The target is 2'-5' RNA ligase from Comamonadaceae.

Target sequence: MAARRQLLIGLFPTREVQAKIETHRKEWLWPRGCSFPPLERLHLTLQYLDDQQEDAEQRLRAALAEVSTQPLELTLDRSCTWPNNVSVMQLSEHEGLRRLQRDITHVLLRAGFPLLVHVWTPHITIARHSEHAAGPTLRTPIRWTATEFRLVRSHFTSPFRHELLGSYPLH

Starting minibinder sequence: GLRVSERGELLLSLPANLSDADFARLERRFEAFPQIQLHYDKRRGTVYARYATANENGYRVIAALKWYVAELQAQ

Folding the sequences together gives this model.
Amino acid sequence: MAARRQLLIGLFPTREVQAKIETHRKEWLWPRGCSFPPLERLHLTLQYLDDQQEDAEQRLRAALAEVSTQPLELTLDRSCTWPNNVSVMQLSEHEGLRRLQRDITHVLLRAGFPLLVHVWTPHITIARHSEHAAGPTLRTPIRWTATEFRLVRSHFTSPFRHELLGSYPLH
Amino acid sequence: GLRVSERGELLLSLPANLSDADFARLERRFEAFPQIQLHYDKRRGTVYARYATANENGYRVIAALKWYVAELQAQ
């Protein structure tokens, strides 16, 4: 069976931030049947695309390389389970983050990639299929300096895996 | 079909023949929309969606969902 694939463009927390998220996630009471992204797959999605053939992928990488945004000082300040049964870390408002997401969207649209344009809610998924899951208030906000965004191919296989396609420094 | 519930929710019933991987891709694509709940009944071959409020944004999200399901089935 051919594997299904998808592209994501996102910010990936450092190992230090991953560890702080895991400490918080362990404080929750989780229902049976939840799935938990492993720490190395925790991320804040900026955009999704369908998988691309090689020449379109090169065009995609060239467009992403045009993005110029300084490093972002992000703060994870709360967590909850959304009505869609995904448990998330949420962020304090950050103009630079919204500008980065908007800039990525613009360069991709200009390069001819169709995108799902919608109201975007920045978050890091910590559990899926987690209906009614509840955790404590996040006592200490988690600070995260994002210094790059990544282009990643998701492989919907057994096991699920990410393939790093590119890294784009923020400076 | 698309209808509005007594509570003002948008309820979609959309015939679709999706693999488990296709439905997982659909879920990931719509994860950033807190107000949408998705369910796939494989036996009936139907995607069910519930959006919390019948407003302009809800209709746009439902339209995007219908489009993406069609794309998944064309692959």

Every structure and outcome here is a computed prediction, and no binding has been measured.

Is p.Ala32Ser + p.Gln37Arg predicted to undermine what the starting binder already does well against the target?

Result: No, it builds on it, and this mutant becomes the running best. Binder Arg37, on strand 3, keeps glutamine's hydrogen bond to the backbone of target Pro83 and adds a salt bridge to target Glu131. In the binder's loop, Ser32 only grazes the target, as alanine does. The new charge pair may help, but neither replacement is tested alone.

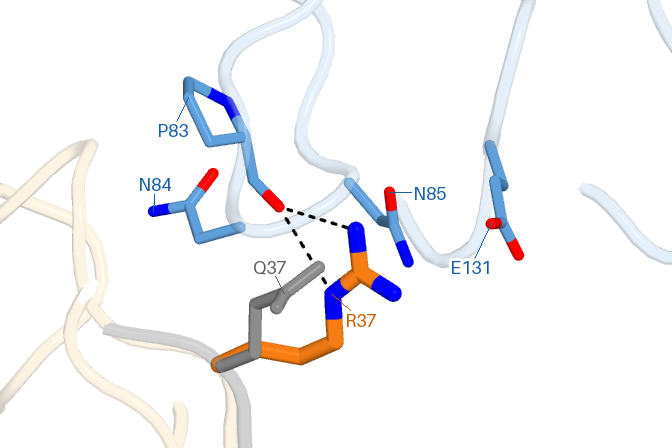
Binder p.Gln37Arg near target Pro83 and Glu131, with the old side chain gray, the new one orange and target residues blue. Dashes in these pictures mark polar contacts in a single prediction; only those that persist from model to model count as bonds in the text.

Quick sanity check on p.Arg29Ile + p.Trp67Phe: predicted gain, loss, or wash?

Result: Loss. On helix 1, binder Arg29 lies against target Tyr48, Leu49 and Leu116 and pairs with target Asp50, whereas the shorter, uncharged isoleucine hardly reaches the surface. Binder Tyr68 also loses its hydrogen bonds. On helix 2, binder Phe67 preserves tryptophan's contact with target Leu116, making position 29 the likelier cause.

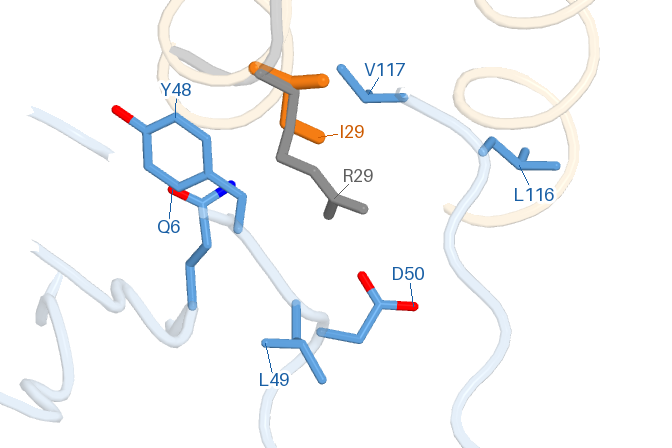
Binder p.Arg29Ile beside target Tyr48, Leu49, Asp50 and Leu116.

Where does p.Phe30Tyr + p.Ser32Pro stand relative to the running best in predicted binding?

Result: Far behind, with no reliable placement on the target. Tyrosine adds a hydroxyl to the binder's Phe30 ring, which rests on target Leu116, while proline restricts the loop backbone and removes an amide hydrogen. Either could disturb the fit where helix 1 ends.

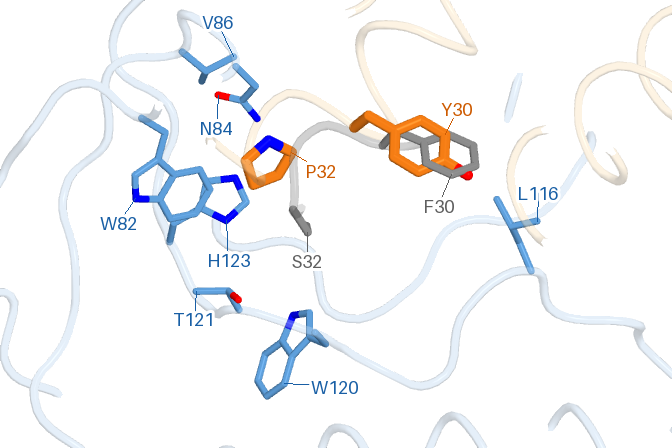
Binder p.Phe30Tyr + p.Ser32Pro, overlaid on the earlier pose, near target Trp82, Leu116 and His123.

Which tag fits the prediction for p.Glu31Tyr + p.Ser32Tyr: better, worse, or tie?

Result: Worse by a wide margin, and no convincing complex forms. In the running best, binder loop residue Glu31 hydrogen-bonds to target Thr125 and forms a salt bridge with target Arg128. Tyrosine cannot supply that negative charge, and adjacent aromatic rings may also crowd the loop.

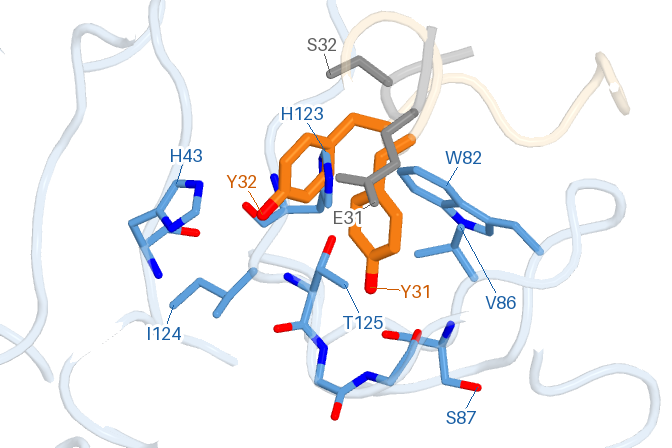
Binder p.Glu31Tyr + p.Ser32Tyr, overlaid on the earlier pose, near target Trp82, Val86, His123 and Thr125.

Does p.Gln35Glu + p.Arg37Gln weaken or strengthen the binder's modelled association with the target?

Result: It does neither. Binder loop position 35 gives up a faint contact with target Pro83. Binder Gln37 loses the salt bridge to target Glu131 but still bonds to the Pro83 backbone, which suggests the bridge is dispensable. The running best keeps Arg37.

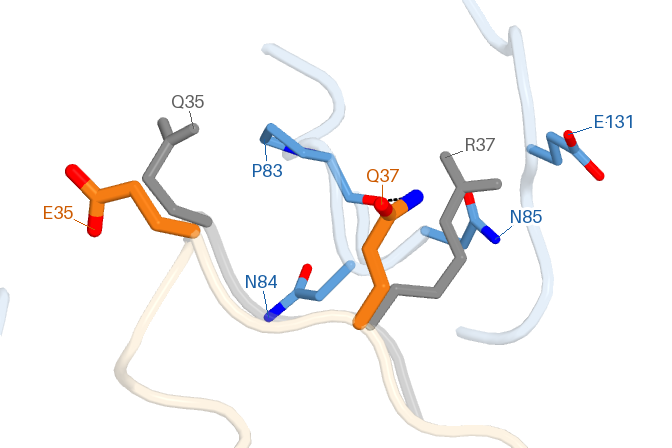
Binder p.Gln35Glu + p.Arg37Gln beside target Pro83, Asn84, Asn85 and Glu131.

Is p.Arg29Val + p.Phe33Tyr expected to undermine what the running best does well?

Result: Yes, severely, leaving the binder's position uncertain. Valine lacks the reach of binder Arg29 toward target Tyr48 and suits a helix less well. In the loop, binder Phe33 sits against target Val117 and Val119, where an added hydroxyl might be unwelcome. The two effects cannot be separated.

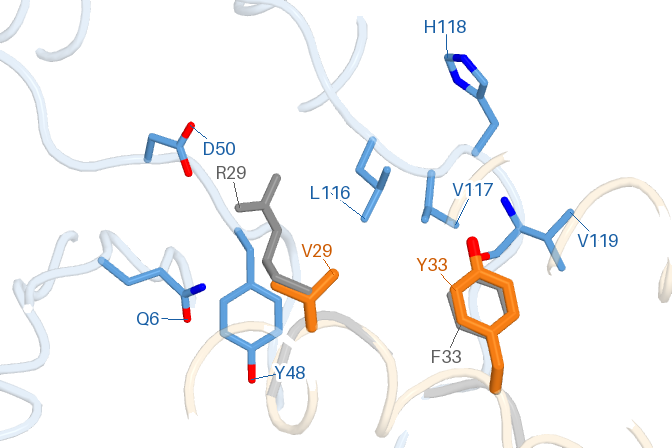
Binder p.Arg29Val + p.Phe33Tyr, overlaid on the earlier pose, near target Tyr48, Asp50, Val117 and Val119.

A quick check on p.Ala21Ser + p.Trp67Ile: is the prediction a gain, a loss, or a wash?

Result: A wash. Serine loosens the contact between binder position 21, on helix 1, and target Arg4, and binder Ile67 no longer rests on target Leu116. Neither contact seems essential.

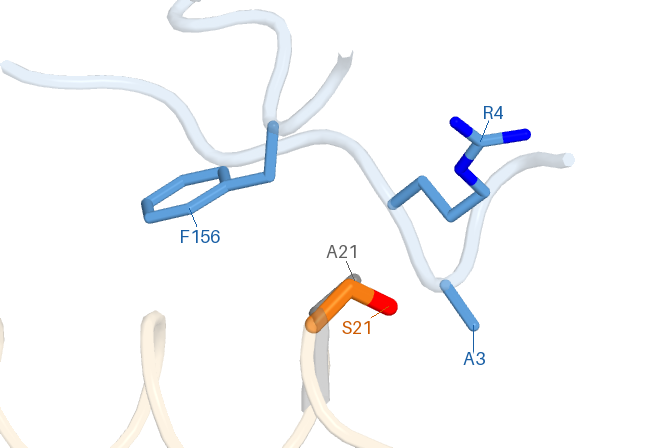
Binder p.Ala21Ser beside target Ala3, Arg4 and Phe156.

Would you please tell me where p.Glu31Arg + p.Gln35Asn stands against the running best in computed binding?

Result: Far behind, without a dependable bound arrangement. Reversing the charge of binder Glu31 would turn its attraction to target Arg128 into repulsion. That is the more plausible cause, since binder Gln35 only skims target Pro83.

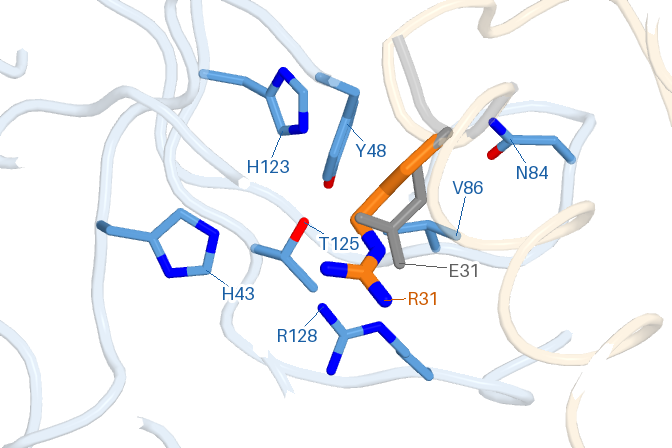
Binder p.Glu31Arg, overlaid on the earlier pose, near target Val86, Thr125 and Arg128.

Should the prediction for p.Glu31Leu + p.Ser32Ala be tagged better, worse, or tie?

Result: Much worse, with no trustworthy docking. The starting binder accommodates Ala32, so suspicion falls on Leu31. Leucine is close to glutamate in size but cannot bond to the side chains of target Thr125 or Arg128, suggesting that this site needs the carboxylate itself.

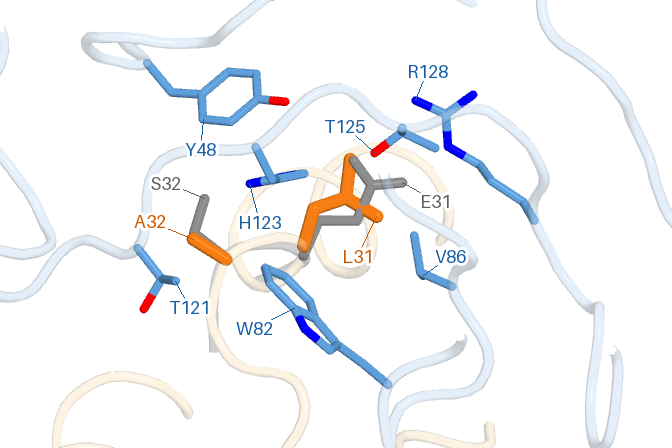
Binder p.Glu31Leu + p.Ser32Ala, overlaid on the earlier pose, near target Val86, His123, Thr125 and Arg128.

Does p.Ala21Gly + p.Ile36Ser weaken or strengthen the predicted association?

Result: It weakens it. Glycine removes the methyl group that binder Ala21 sets against target Arg4 and may loosen helix 1. Binder position 36, on strand 3, has little target contact before or after, so any effect there is probably indirect. Binder Tyr68 and Gln75 also lose hydrogen bonds to target Gln6 and Asp50, respectively.

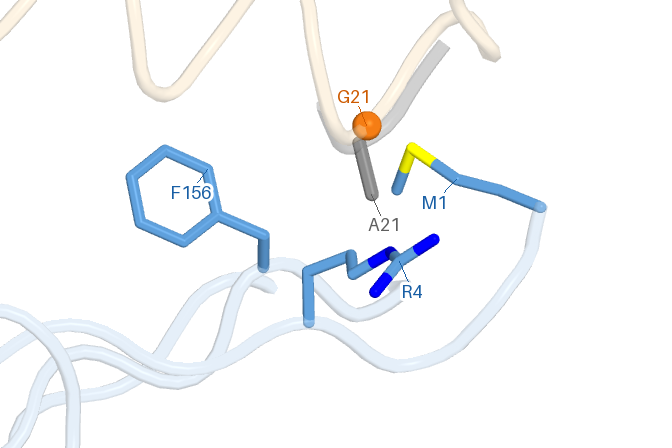
Binder p.Ala21Gly beside target Met1, Arg4 and Phe156.

Does p.Arg29His + p.Ala64Leu undermine the running best's modelled hold on the target?

Result: Yes, it undermines it. Binder His29 still touches target Tyr48 and Leu116, but trades the salt bridge with target Asp50 for a hydrogen bond to target Gln6. Binder Arg28 and Tyr68 lose hydrogen bonds too. On helix 2, binder Leu64 makes fuller contact with target Leu116 than alanine does, without rescuing the mutant.

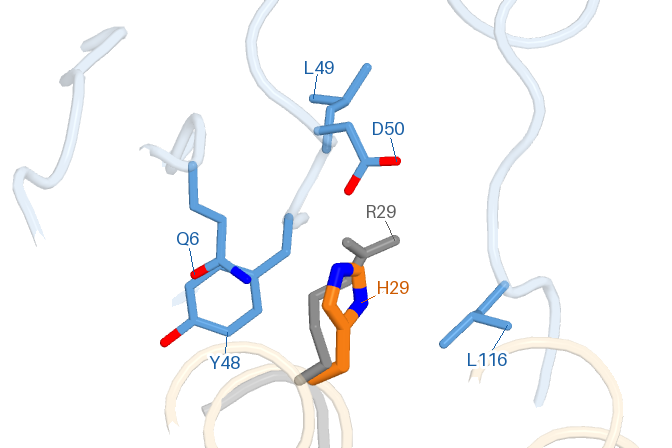
Binder p.Arg29His beside target Gln6, Tyr48, Asp50 and Leu116.

Quick sanity check on p.Glu27Met + p.Pro34Lys: computed gain, loss, or wash?

Result: A large loss, and the binder cannot be placed with confidence. Binder Pro34 leans on target Trp82 and shares a main-chain hydrogen bond with target Asn84. Flexible lysine may fail to hold that loop shape. Binder Glu27, on helix 1, only brushes target His129 and seems the less likely cause.

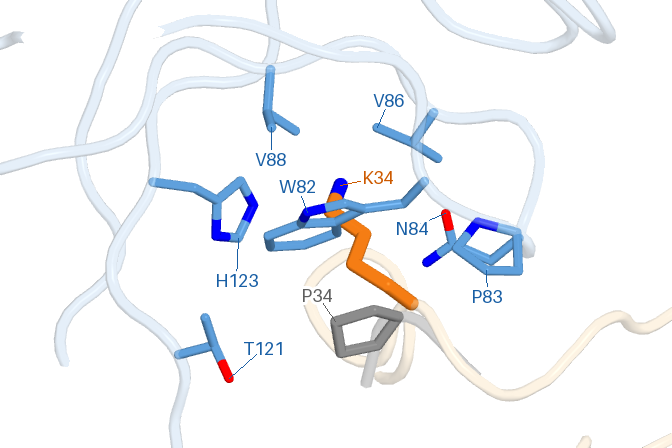
Binder p.Pro34Lys, overlaid on the earlier pose, near target Trp82, Pro83 and Asn84.

Where does predicted binding put p.Arg25Gln + p.Arg29Asn relative to the running best?

Result: Behind it. On helix 1, binder Gln25 stays against target Phe156 but drops arginine's hydrogen bond to the backbone of target Arg5. Binder Asn29 bonds to target Gln6 while giving up target Leu49, Asp50 and Leu116. Shorter, neutral amides apparently do not substitute for this pair of arginines.

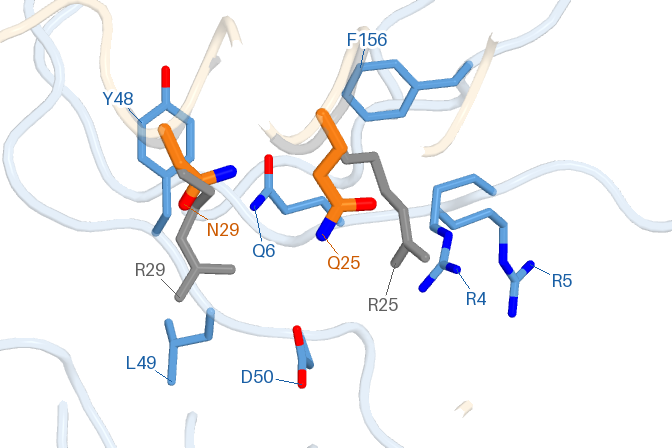
Binder p.Arg25Gln + p.Arg29Asn beside target Arg5, Gln6, Tyr48, Asp50 and Phe156.

How would you tag the prediction for p.Arg25Tyr + p.Phe30Met: better, worse, or tie?

Result: Tie. Binder Tyr25 loses the bond to the target's Arg5 backbone, but lies along target Arg4, Gln6 and Phe156 and hydrogen-bonds to target Asp50. Binder Met30 stays hydrophobic but lacks phenylalanine's contact with target Leu116. The gains and losses may cancel.

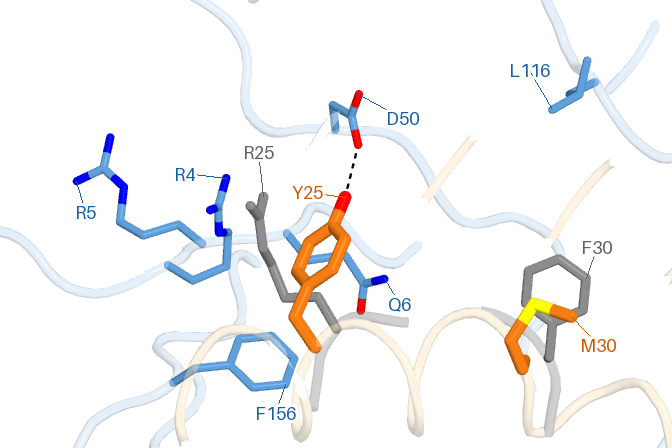
Binder p.Arg25Tyr + p.Phe30Met beside target Arg4, Gln6, Asp50, Leu116 and Phe156.

Is p.Asp22Glu + p.Glu71Arg expected to weaken or strengthen the association?

Result: It strengthens it in the prediction, and this mutant becomes the running best. On helix 2, binder Glu71 puts a negative charge near target Asp50, whereas Arg71 forms a salt bridge there and rests on target Pro114. On helix 1, the longer binder Glu22 reaches target Ala3, where aspartate has no lasting contact. Target Asp50 also now pairs with binder Arg25 in place of Arg29. Turning repulsion into attraction probably helps, though both replacements may contribute.

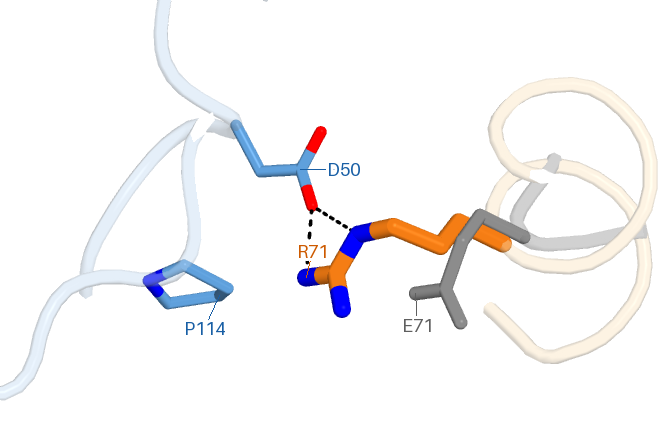
Binder p.Glu71Arg beside target Asp50 and Pro114.

Is p.Arg25Tyr + p.Trp67Arg predicted to undermine what this new running best does well?

Result: No, it keeps pace, but is not carried forward. Binder Tyr25 gives up arginine's bonds to the target's N-terminal backbone, while staying against target Gln6 and Phe156 and meeting target Asp50 with a hydrogen bond. Binder Arg67 scarcely reaches target Leu116, again suggesting that tryptophan's contact is optional.

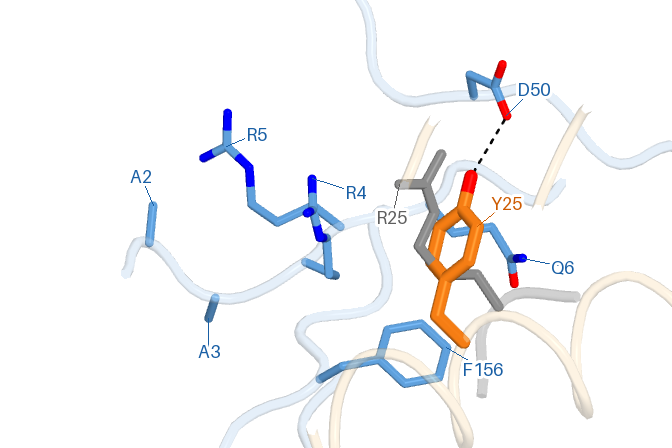
Binder p.Arg25Tyr beside target Ala2, Ala3, Arg5, Gln6, Asp50 and Phe156.

A quick check on p.Ala21Gly + p.Arg25Tyr: modelled gain, loss, or wash?

Result: Loss. Binder Tyr25 makes much the same contacts as in the tied mutants, which points toward Gly21. Glycine loses alanine's contact with target Arg4, but those tied mutants lose it too, so contacts alone do not explain the result. A less stable helix 1 might.

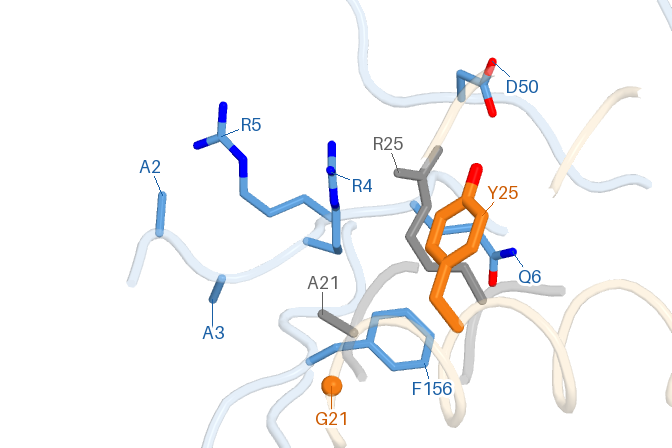
Binder p.Ala21Gly + p.Arg25Tyr beside target Arg4, Gln6, Asp50 and Phe156.

Would you please place p.Phe30Glu + p.Gln35Ile relative to the running best in predicted binding?

Result: Far behind. Neither binder position has much direct target contact before or after, yet binder Phe33 and Pro34 lose their backbone hydrogen bonds to target Asn84. A charge in place of hydrophobic Phe30 may unsettle the binder's loop, although branched Ile35 could also distort it.

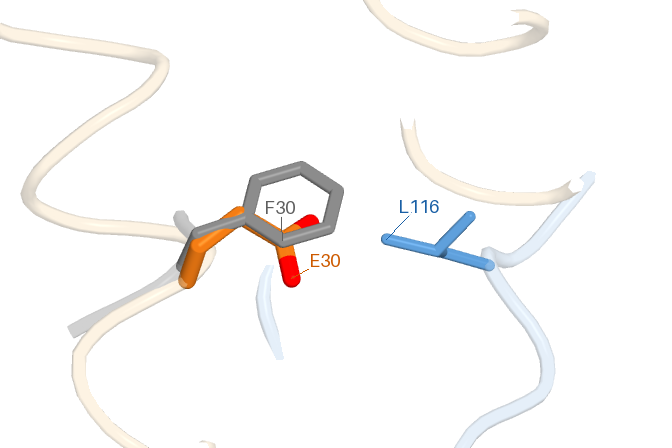
Binder p.Phe30Glu beside target Leu116.

The best design overall in these predictions carries p.Asp22Glu + p.Ala32Ser + p.Gln37Arg + p.Glu71Arg.

Final sequence: GLRVSERGELLLSLPANLSDAEFARLERRFESFPQIRLHYDKRRGTVYARYATANENGYRVIAALKWYVARLQAQ

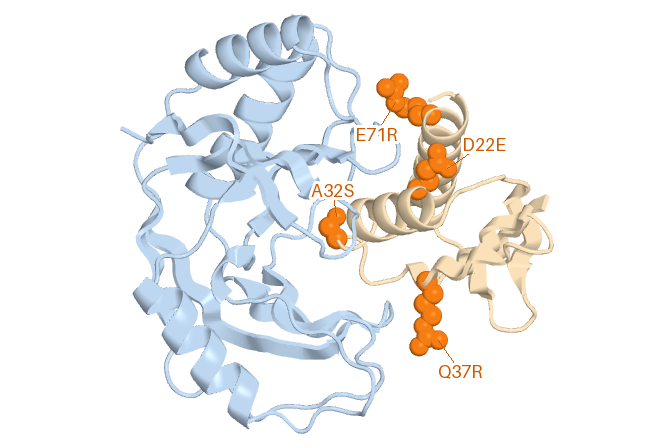
The whole final complex, with the target pale blue, the binder pale orange and side chains that differ from the start as orange spheres.

The predictions favor a binder loop that presents Glu31 to target Thr125 and Arg128, sets Pro34 against target Trp82, and bonds through its backbone to target Asn84. Phe33, a small residue at 32, and phenylalanine or methionine at 30 appear to suit that loop. Mutants with tyrosine, arginine or leucine at 31 fare very poorly, as do those containing Tyr30, Glu30, Pro32, Tyr33 or Lys34, though each comes with a second replacement.

Along the binder's helix 1, the predictions favor long Arg29 against target Tyr48 and Leu116, arginine or tyrosine at 25 against target Gln6 and Phe156, and alanine or serine over glycine at 21. On helix 2, they favor arginine over glutamate at 71, facing target Asp50, in a design that also carries Glu22. Binder position 37 can reach the backbone of target Pro83 with either arginine or glutamine, and binder position 67 appears to accept quite different side chains.